The binder covers one face of a helix on an acylphosphatase from Hyphomicrobiales, along with the edges of nearby strands and loops. This surface mixes small and hydrophobic residues with exposed acidic ones. The binder is a nanobody, numbered sequentially along its chain rather than by an antibody scheme.

Target sequence: MIANVIRHVVFRGRVQGVGFRDFVLEEAAQQGLEGWVRNRADRVSVEAVFSGPGDVVATVIEVCRMGPPAARVDALDQRDGTTQELALGQPGSFVRVPTL

Starting nanobody: QVQLQESGGGLVQPGGSLRLSCAASGDIDSLLFNGWYRQSPGKQRELVATISRSGSRYHVYSVKGRFTISRENAKNAWYLQMNSLKPEDTGVYYCHAVDESFQSSWGQGTQVTVSS

Computed backbone of the complex, before any changes:
Amino acid sequence: MIANVIRHVVFRGRVQGVGFRDFVLEEAAQQGLEGWVRNRADRVSVEAVFSGPGDVVATVIEVCRMGPPAARVDALDQRDGTTQELALGQPGSFVRVPTL
Amino acid sequence: QVQLQESGGGLVQPGGSLRLSCAASGDIDSLLFNGWYRQSPGKQRELVATISRSGSRYHVYSVKGRFTISRENAKNAWYLQMNSLKPEDTGVYYCHAVDESFQSSWGQGTQVTVSS
Repeated sequence: MIANVIRHVVFRGRVQGVGFRDFVLEEAAQQGLEGWVRNRADRVSVEAVFSGPGDVVATVIEVCRMGPPAARVDALDQRDGTTQELALGQPGSFVRVPTL
Repeated sequence: QVQLQESGGGLVQPGGSLRLSCAASGDIDSLLFNGWYRQSPGKQRELVATISRSGSRYHVYSVKGRFTISRENAKNAWYLQMNSLKPEDTGVYYCHAVDESFQSSWGQGTQVTVSS
């Protein structure tokens, strides 16, 4: 059985203003993941927390690395997330949260 | 961390077929992600297809219906069957794996050239 994980991910590059958050939200929700996505105030980063089965989370992260056609992901930083970070969203769903 | 080696690349005419193989140095049962990426001339490396540990498959739109990823755990290998090849499929194809610690392994790449 594949354990559930929480992963914190920052996508860097041309990722704001290009439909990237919608892309992340659609991919994660389609796969039944819990978590959230937001723009960062730096205008070059999108932050997300993904929670769910490890293989599904890994797949969604790699699909999101591609992003929509107008996006360009130049770098991706990831680490284990915390339950406190996950709690910024809503249980059982994948949502947008305010820019920070 | 597994070592990965691609094989099966080559020169082929438009409309032709190739089958790429990725051989892993160890057990692939625990890998979270098995995939194929490609890098076309002048472009960034892009995802082509993936198969998860649970068996879920994903193919990018440009290859859907033409390419099929598959996995043989007993042989520590996964494959990319490429049919109806087009010149725009030309590039270096890399196999890629993500382990349970979310660490990546990459192959060295195999050249695929589709030209008349």

All structures and outcomes here are computed predictions, not laboratory measurements. Each variant makes one change to the reference, the best design so far, and is compared with it.

## Variant 1: F102Q

Binder F102, in CDR3, lies against target V5, R7, G54, V57 and A58, where strand meets helix. With glutamine there, computed binding goes down sharply. No reliable bound arrangement emerges, probably because a polar amide is a poor substitute for a ring on this largely nonpolar patch.

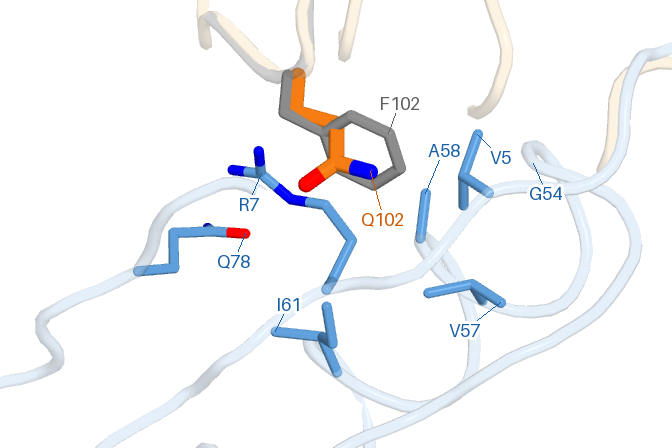
F102Q overlaid on the reference pose near target V5, R7, V57 and A58, with the old side chain gray, the new one orange and target residues blue. Here and below, any dashes link polar atoms that lie close in one sampled model; a bond that most other predictions lack is treated as absent in the text.

## Variant 2: R53Q

In CDR2, binder R53 rests on target I2 and D55, without a salt bridge to the aspartate. Computed binding goes up with glutamine, and this variant becomes the reference. Q53 touches the same residues, so the contacts do not explain the gain, though the positive charge appears dispensable.

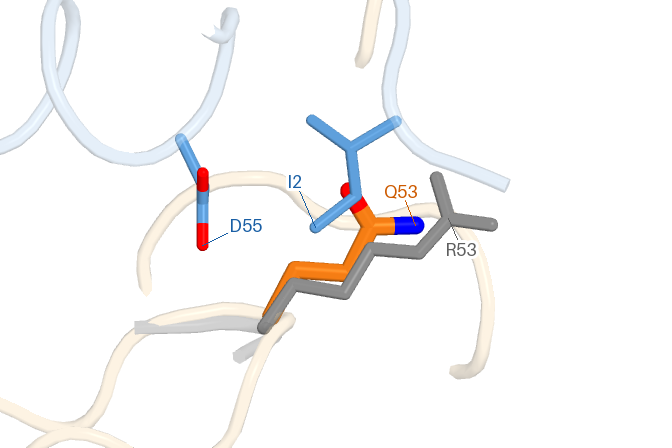
R53Q beside target I2 and D55.

## Variant 3: S54Y

Binder S54, also in CDR2, hydrogen-bonds to target D55 through both backbone and side chain. Tyrosine sends computed binding far down, and the nanobody has no dependable placement. The ring probably cannot fit where serine's small hydroxyl meets the carboxylate.

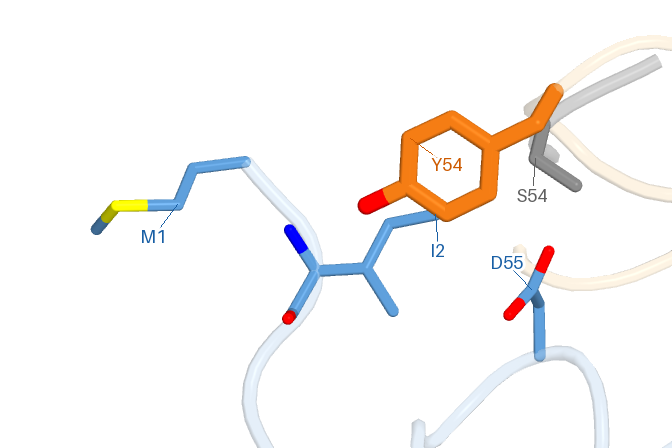
S54Y overlaid on the reference pose near target M1, I2 and D55.

## Variant 4: F102I

In the current reference, binder F102 touches target I61 as well as V5, R7, G54, V57 and A58. Computed binding goes down steeply with isoleucine, and the docking is again uncertain. Hydrophobicity alone seems insufficient: the patch may need the reach and flat face of the ring.

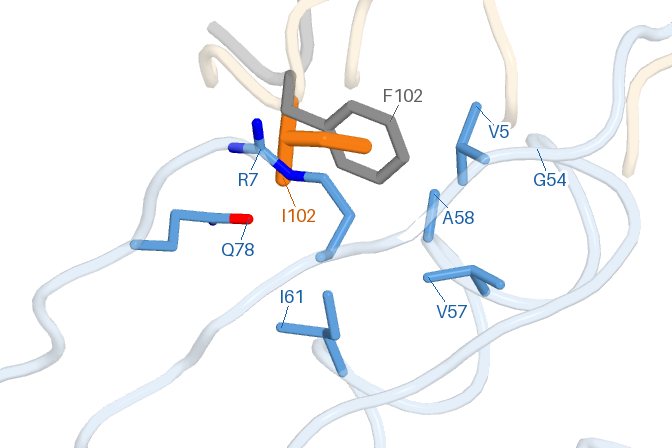
F102I overlaid on the reference pose near target V5, R7, V57, A58 and I61.

## Variant 5: L32Y

Binder L32, in CDR1, covers target G54, D55 and A58 at the start of the helix. With tyrosine, computed binding goes up, and the change is carried forward. Y32 keeps those partners, while binder F102 loses touch with G54. Glycine and alanine leave a shallow surface that a broad ring may cover better than leucine does.

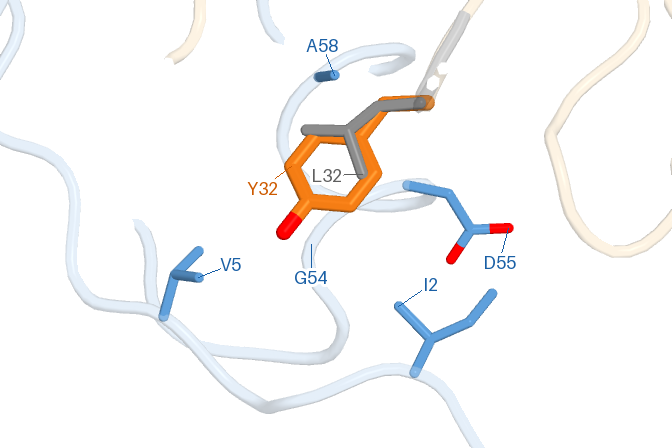
L32Y near target G54, D55 and A58.

## Variant 6: V98S

Binder V98, in CDR3, leans on target E62 in this reference. Serine brings computed binding down by a large margin. S98 no longer rests on E62 and only grazes A58, while binder F102 picks up target Q78. Valine's methyl groups probably supply packing against the glutamate that the smaller, polar serine cannot.

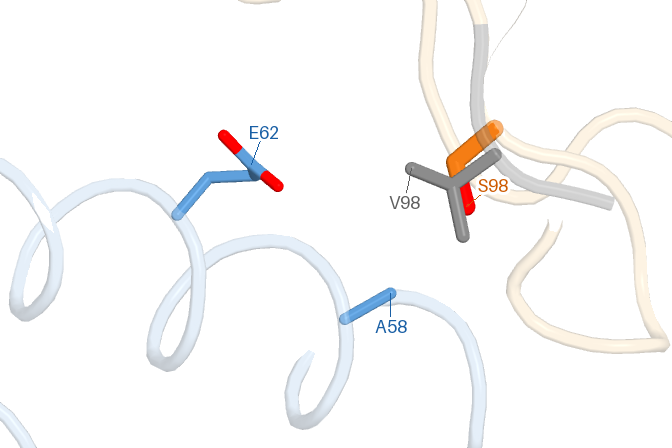
V98S near target A58 and E62.

## Variant 7: S56G

Binder S56 sits in CDR2 with no lasting hold on the target. Computed binding is about the same with glycine, so the reference stays. G56 also remains clear of the target, suggesting that this side chain contributes little.

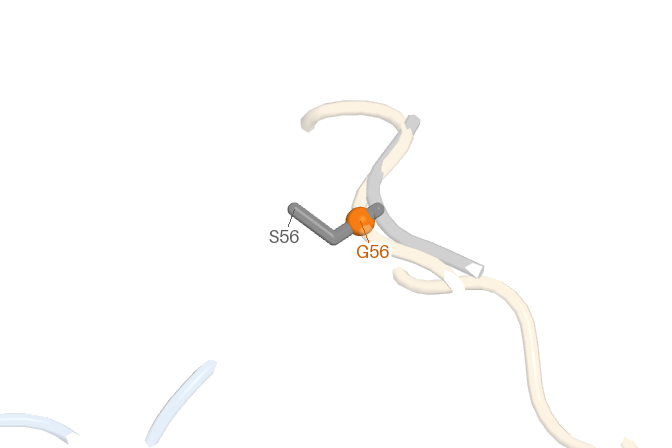
S56G, with no target residue close enough to draw.

## Variant 8: F33E

Binder F33, in CDR1, sits against target A58, T59 and E62, midway along the helix. With glutamate, computed binding goes far down. No trustworthy complex is predicted. The change removes nonpolar surface and would put a negative charge near E62, and either could be responsible.

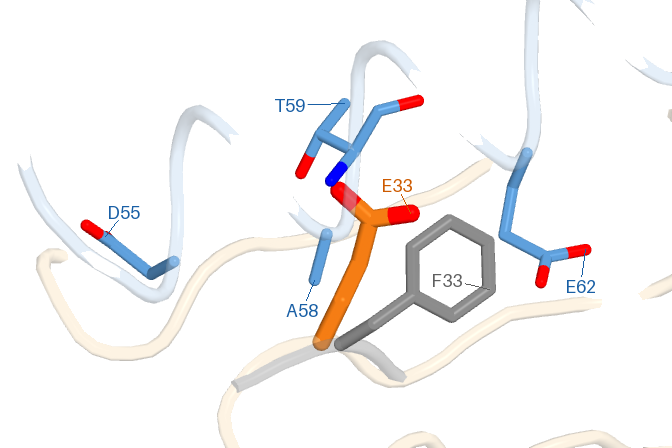
F33E overlaid on the reference pose near target D55, A58, T59 and E62.

## Variant 9: Y32H

Binder Y32 lies over target G54, D55 and A58. Computed binding goes down when histidine replaces it. H32 reaches the same residues, so the contacts offer no clear explanation. Its smaller, more polar ring may cover this shallow surface less well.

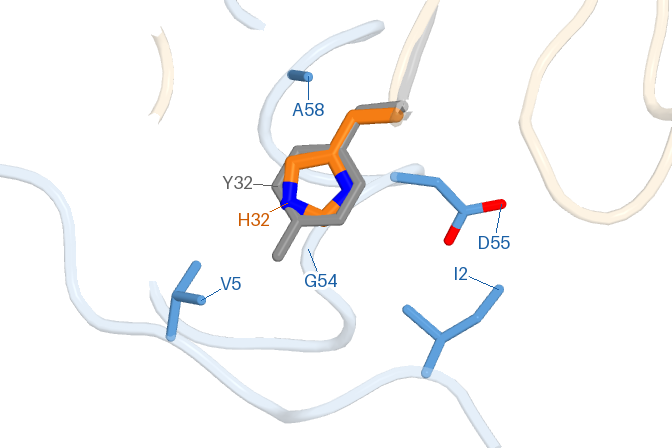
Y32H near target G54, D55 and A58.

## Variant 10: F102G

Binder F102 now rests on target V5, R7, V57, A58 and I61. Removing its side chain takes computed binding down heavily and leaves the binding position unresolved. Together with the glutamine and isoleucine results, this suggests that the ring anchors the nanobody.

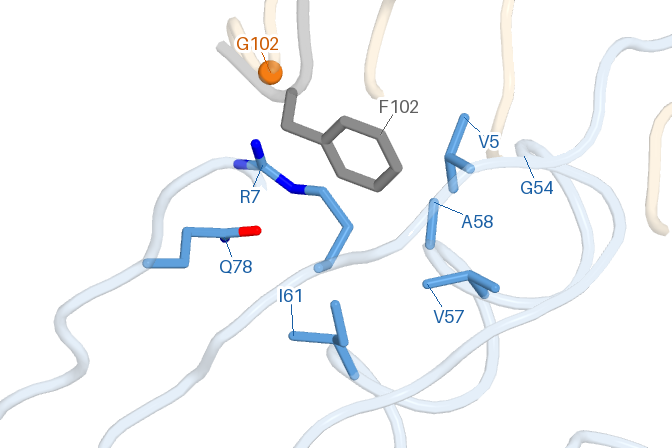
F102G near target V5, R7, V57, A58 and I61.

## Variant 11: F33W

This change enlarges the binder ring that meets target A58, T59 and E62. Computed binding goes down markedly. W33 still touches T59 and E62 but loses A58, probably because the indole is too bulky to settle against the helix.

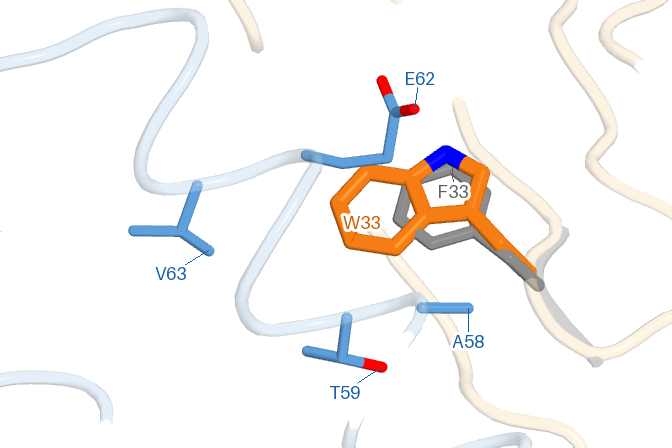
F33W near target A58, T59, E62 and V63.

## Variant 12: S54Y

Tyrosine again replaces the binder serine that hydrogen-bonds to target D55, this time in a reference carrying Y32. As before, computed binding goes far down and no convincing pose appears. The repeat supports the idea that there is little room here.

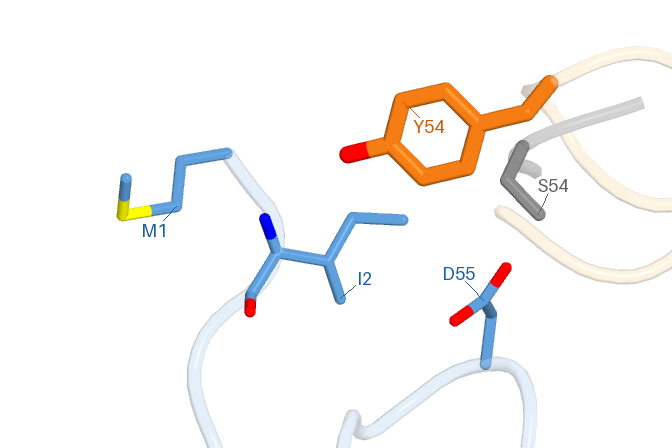
S54Y overlaid on the reference pose beside target M1, I2 and D55.

## Variant 13: F33I

Isoleucine replaces the binder phenylalanine lying on target A58, T59 and E62. Computed binding goes up, making this the new reference. I33 retains all of those partners. A compact, branched hydrocarbon probably fits the helix more comfortably than a ring, while staying nonpolar.

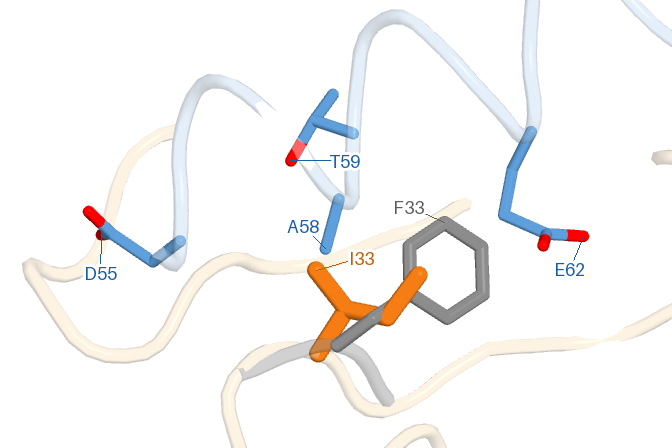
F33I near target D55, A58, T59 and E62.

## Variant 14: S54E

Here glutamate takes the place of binder S54, the hydrogen-bond partner of target D55. Computed binding goes down. E54 keeps the backbone bond and touches target I2, but it loses the side-chain bond and brings its negative charge close to D55. Binder Q53 gains a backbone hydrogen bond to D55, and binder L47 slips off target M66. Charge repulsion and the missing hydroxyl probably outweigh the new contacts.

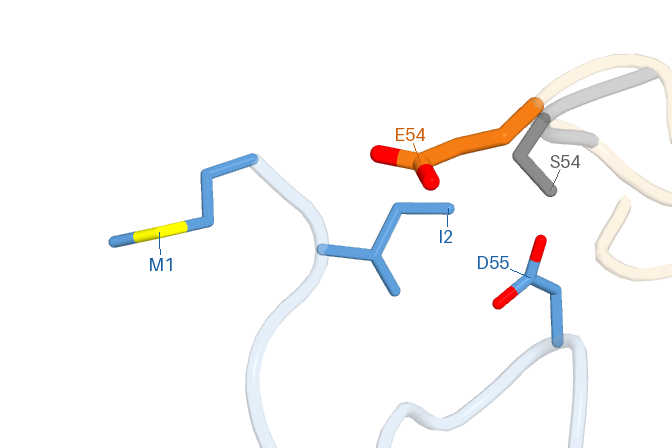
S54E near target M1, I2 and D55.

## Variant 15: Y58L

Binder Y58, in CDR2, rests on target V63. Leucine leaves computed binding essentially unchanged and is not adopted. L58 also meets V63, so this contact does not seem to require a ring.

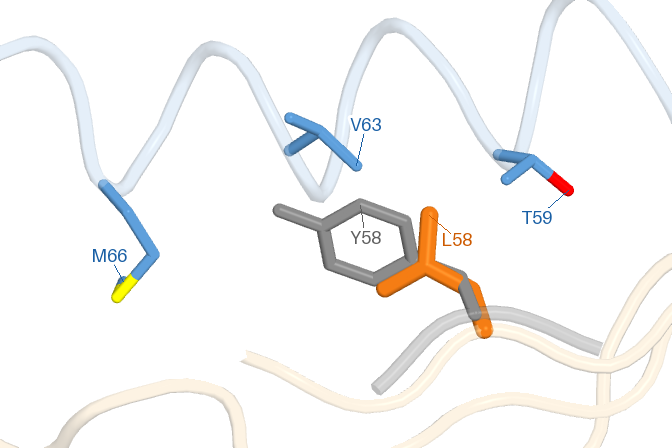
Y58L near target T59, V63 and M66.

## Variant 16: Y58R

Arginine now replaces the binder tyrosine on target V63. Computed binding holds about level, and Y58 stays. R58 maintains the V63 contact and forms a salt bridge with target E27. Such pairs can yield little net benefit, perhaps here because both charges already interact well with water.

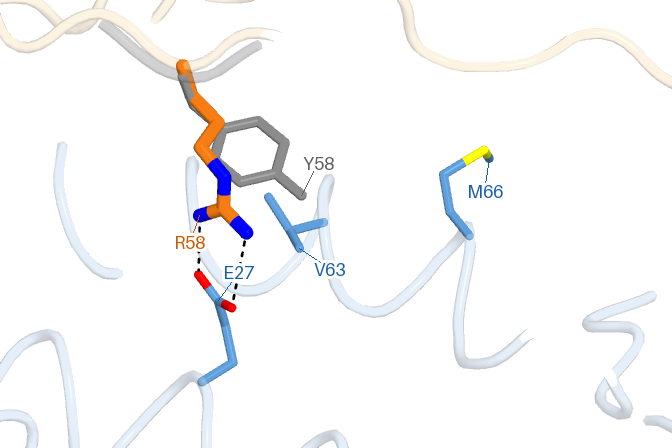
Y58R near target E27, V63 and M66.

## Variant 17: I33Y

Binder I33 sits against target A58, T59 and E62. With tyrosine, computed binding goes down a long way. Like tryptophan, Y33 keeps T59 and E62 but loses A58. Binder V98 also parts from target E62, and binder F102 from target I61. A side chain larger than phenylalanine probably disturbs the surrounding fit.

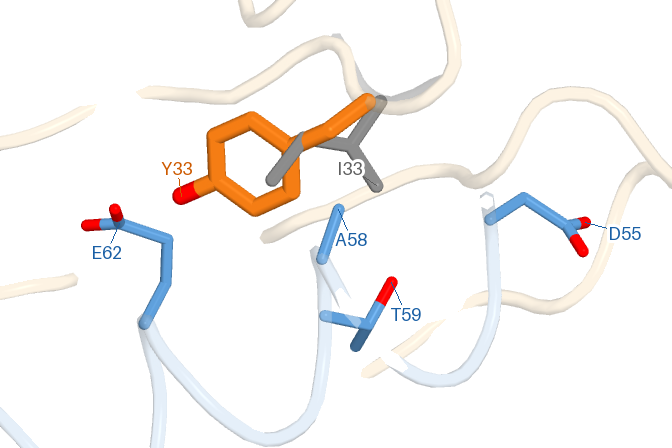
I33Y near target D55, A58, T59 and E62.

## What the target wants

The best design is variant 13, which carries R53Q, L32Y and F33I. Its computed binding is far above that of the starting nanobody, and its interface is predicted with confidence.

Final nanobody: QVQLQESGGGLVQPGGSLRLSCAASGDIDSLYINGWYRQSPGKQRELVATISQSGSRYHVYSVKGRFTISRENAKNAWYLQMNSLKPEDTGVYYCHAVDESFQSSWGQGTQVTVSS

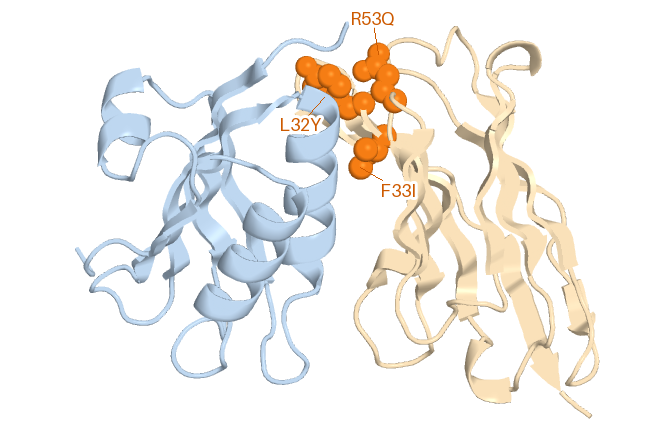
The final complex, with the target pale blue, the binder pale orange and the side chains that differ from the start shown as orange spheres.

The predictions favor nonpolar side chains matched in shape to each part of the helix. Binder position 102 does best with phenylalanine against target V5, R7, V57, A58 and I61. Position 32 prefers tyrosine to leucine or histidine over target G54, D55 and A58. Its neighbor, position 33, prefers compact isoleucine against A58, T59 and E62, and valine at 98 is favored over serine beside E62.

At target D55, the predictions favor small, neutral hydrogen-bonding groups. Binder S54 supplies one, and glutamine is preferred to arginine at 53. Binder S52 also hydrogen-bonds to D55, as framework Y37 does to target E62, but neither is varied. Also untested are binder H96 on E62, L47 on V63 and M66, and Q44 on R72. Binder positions 56 and 58 tolerate the changes tried.

The predictions argue against giving up the ring at 102, putting tyrosine or tryptophan at 33, adding bulk at 54, or placing acidic side chains next to target D55 or E62.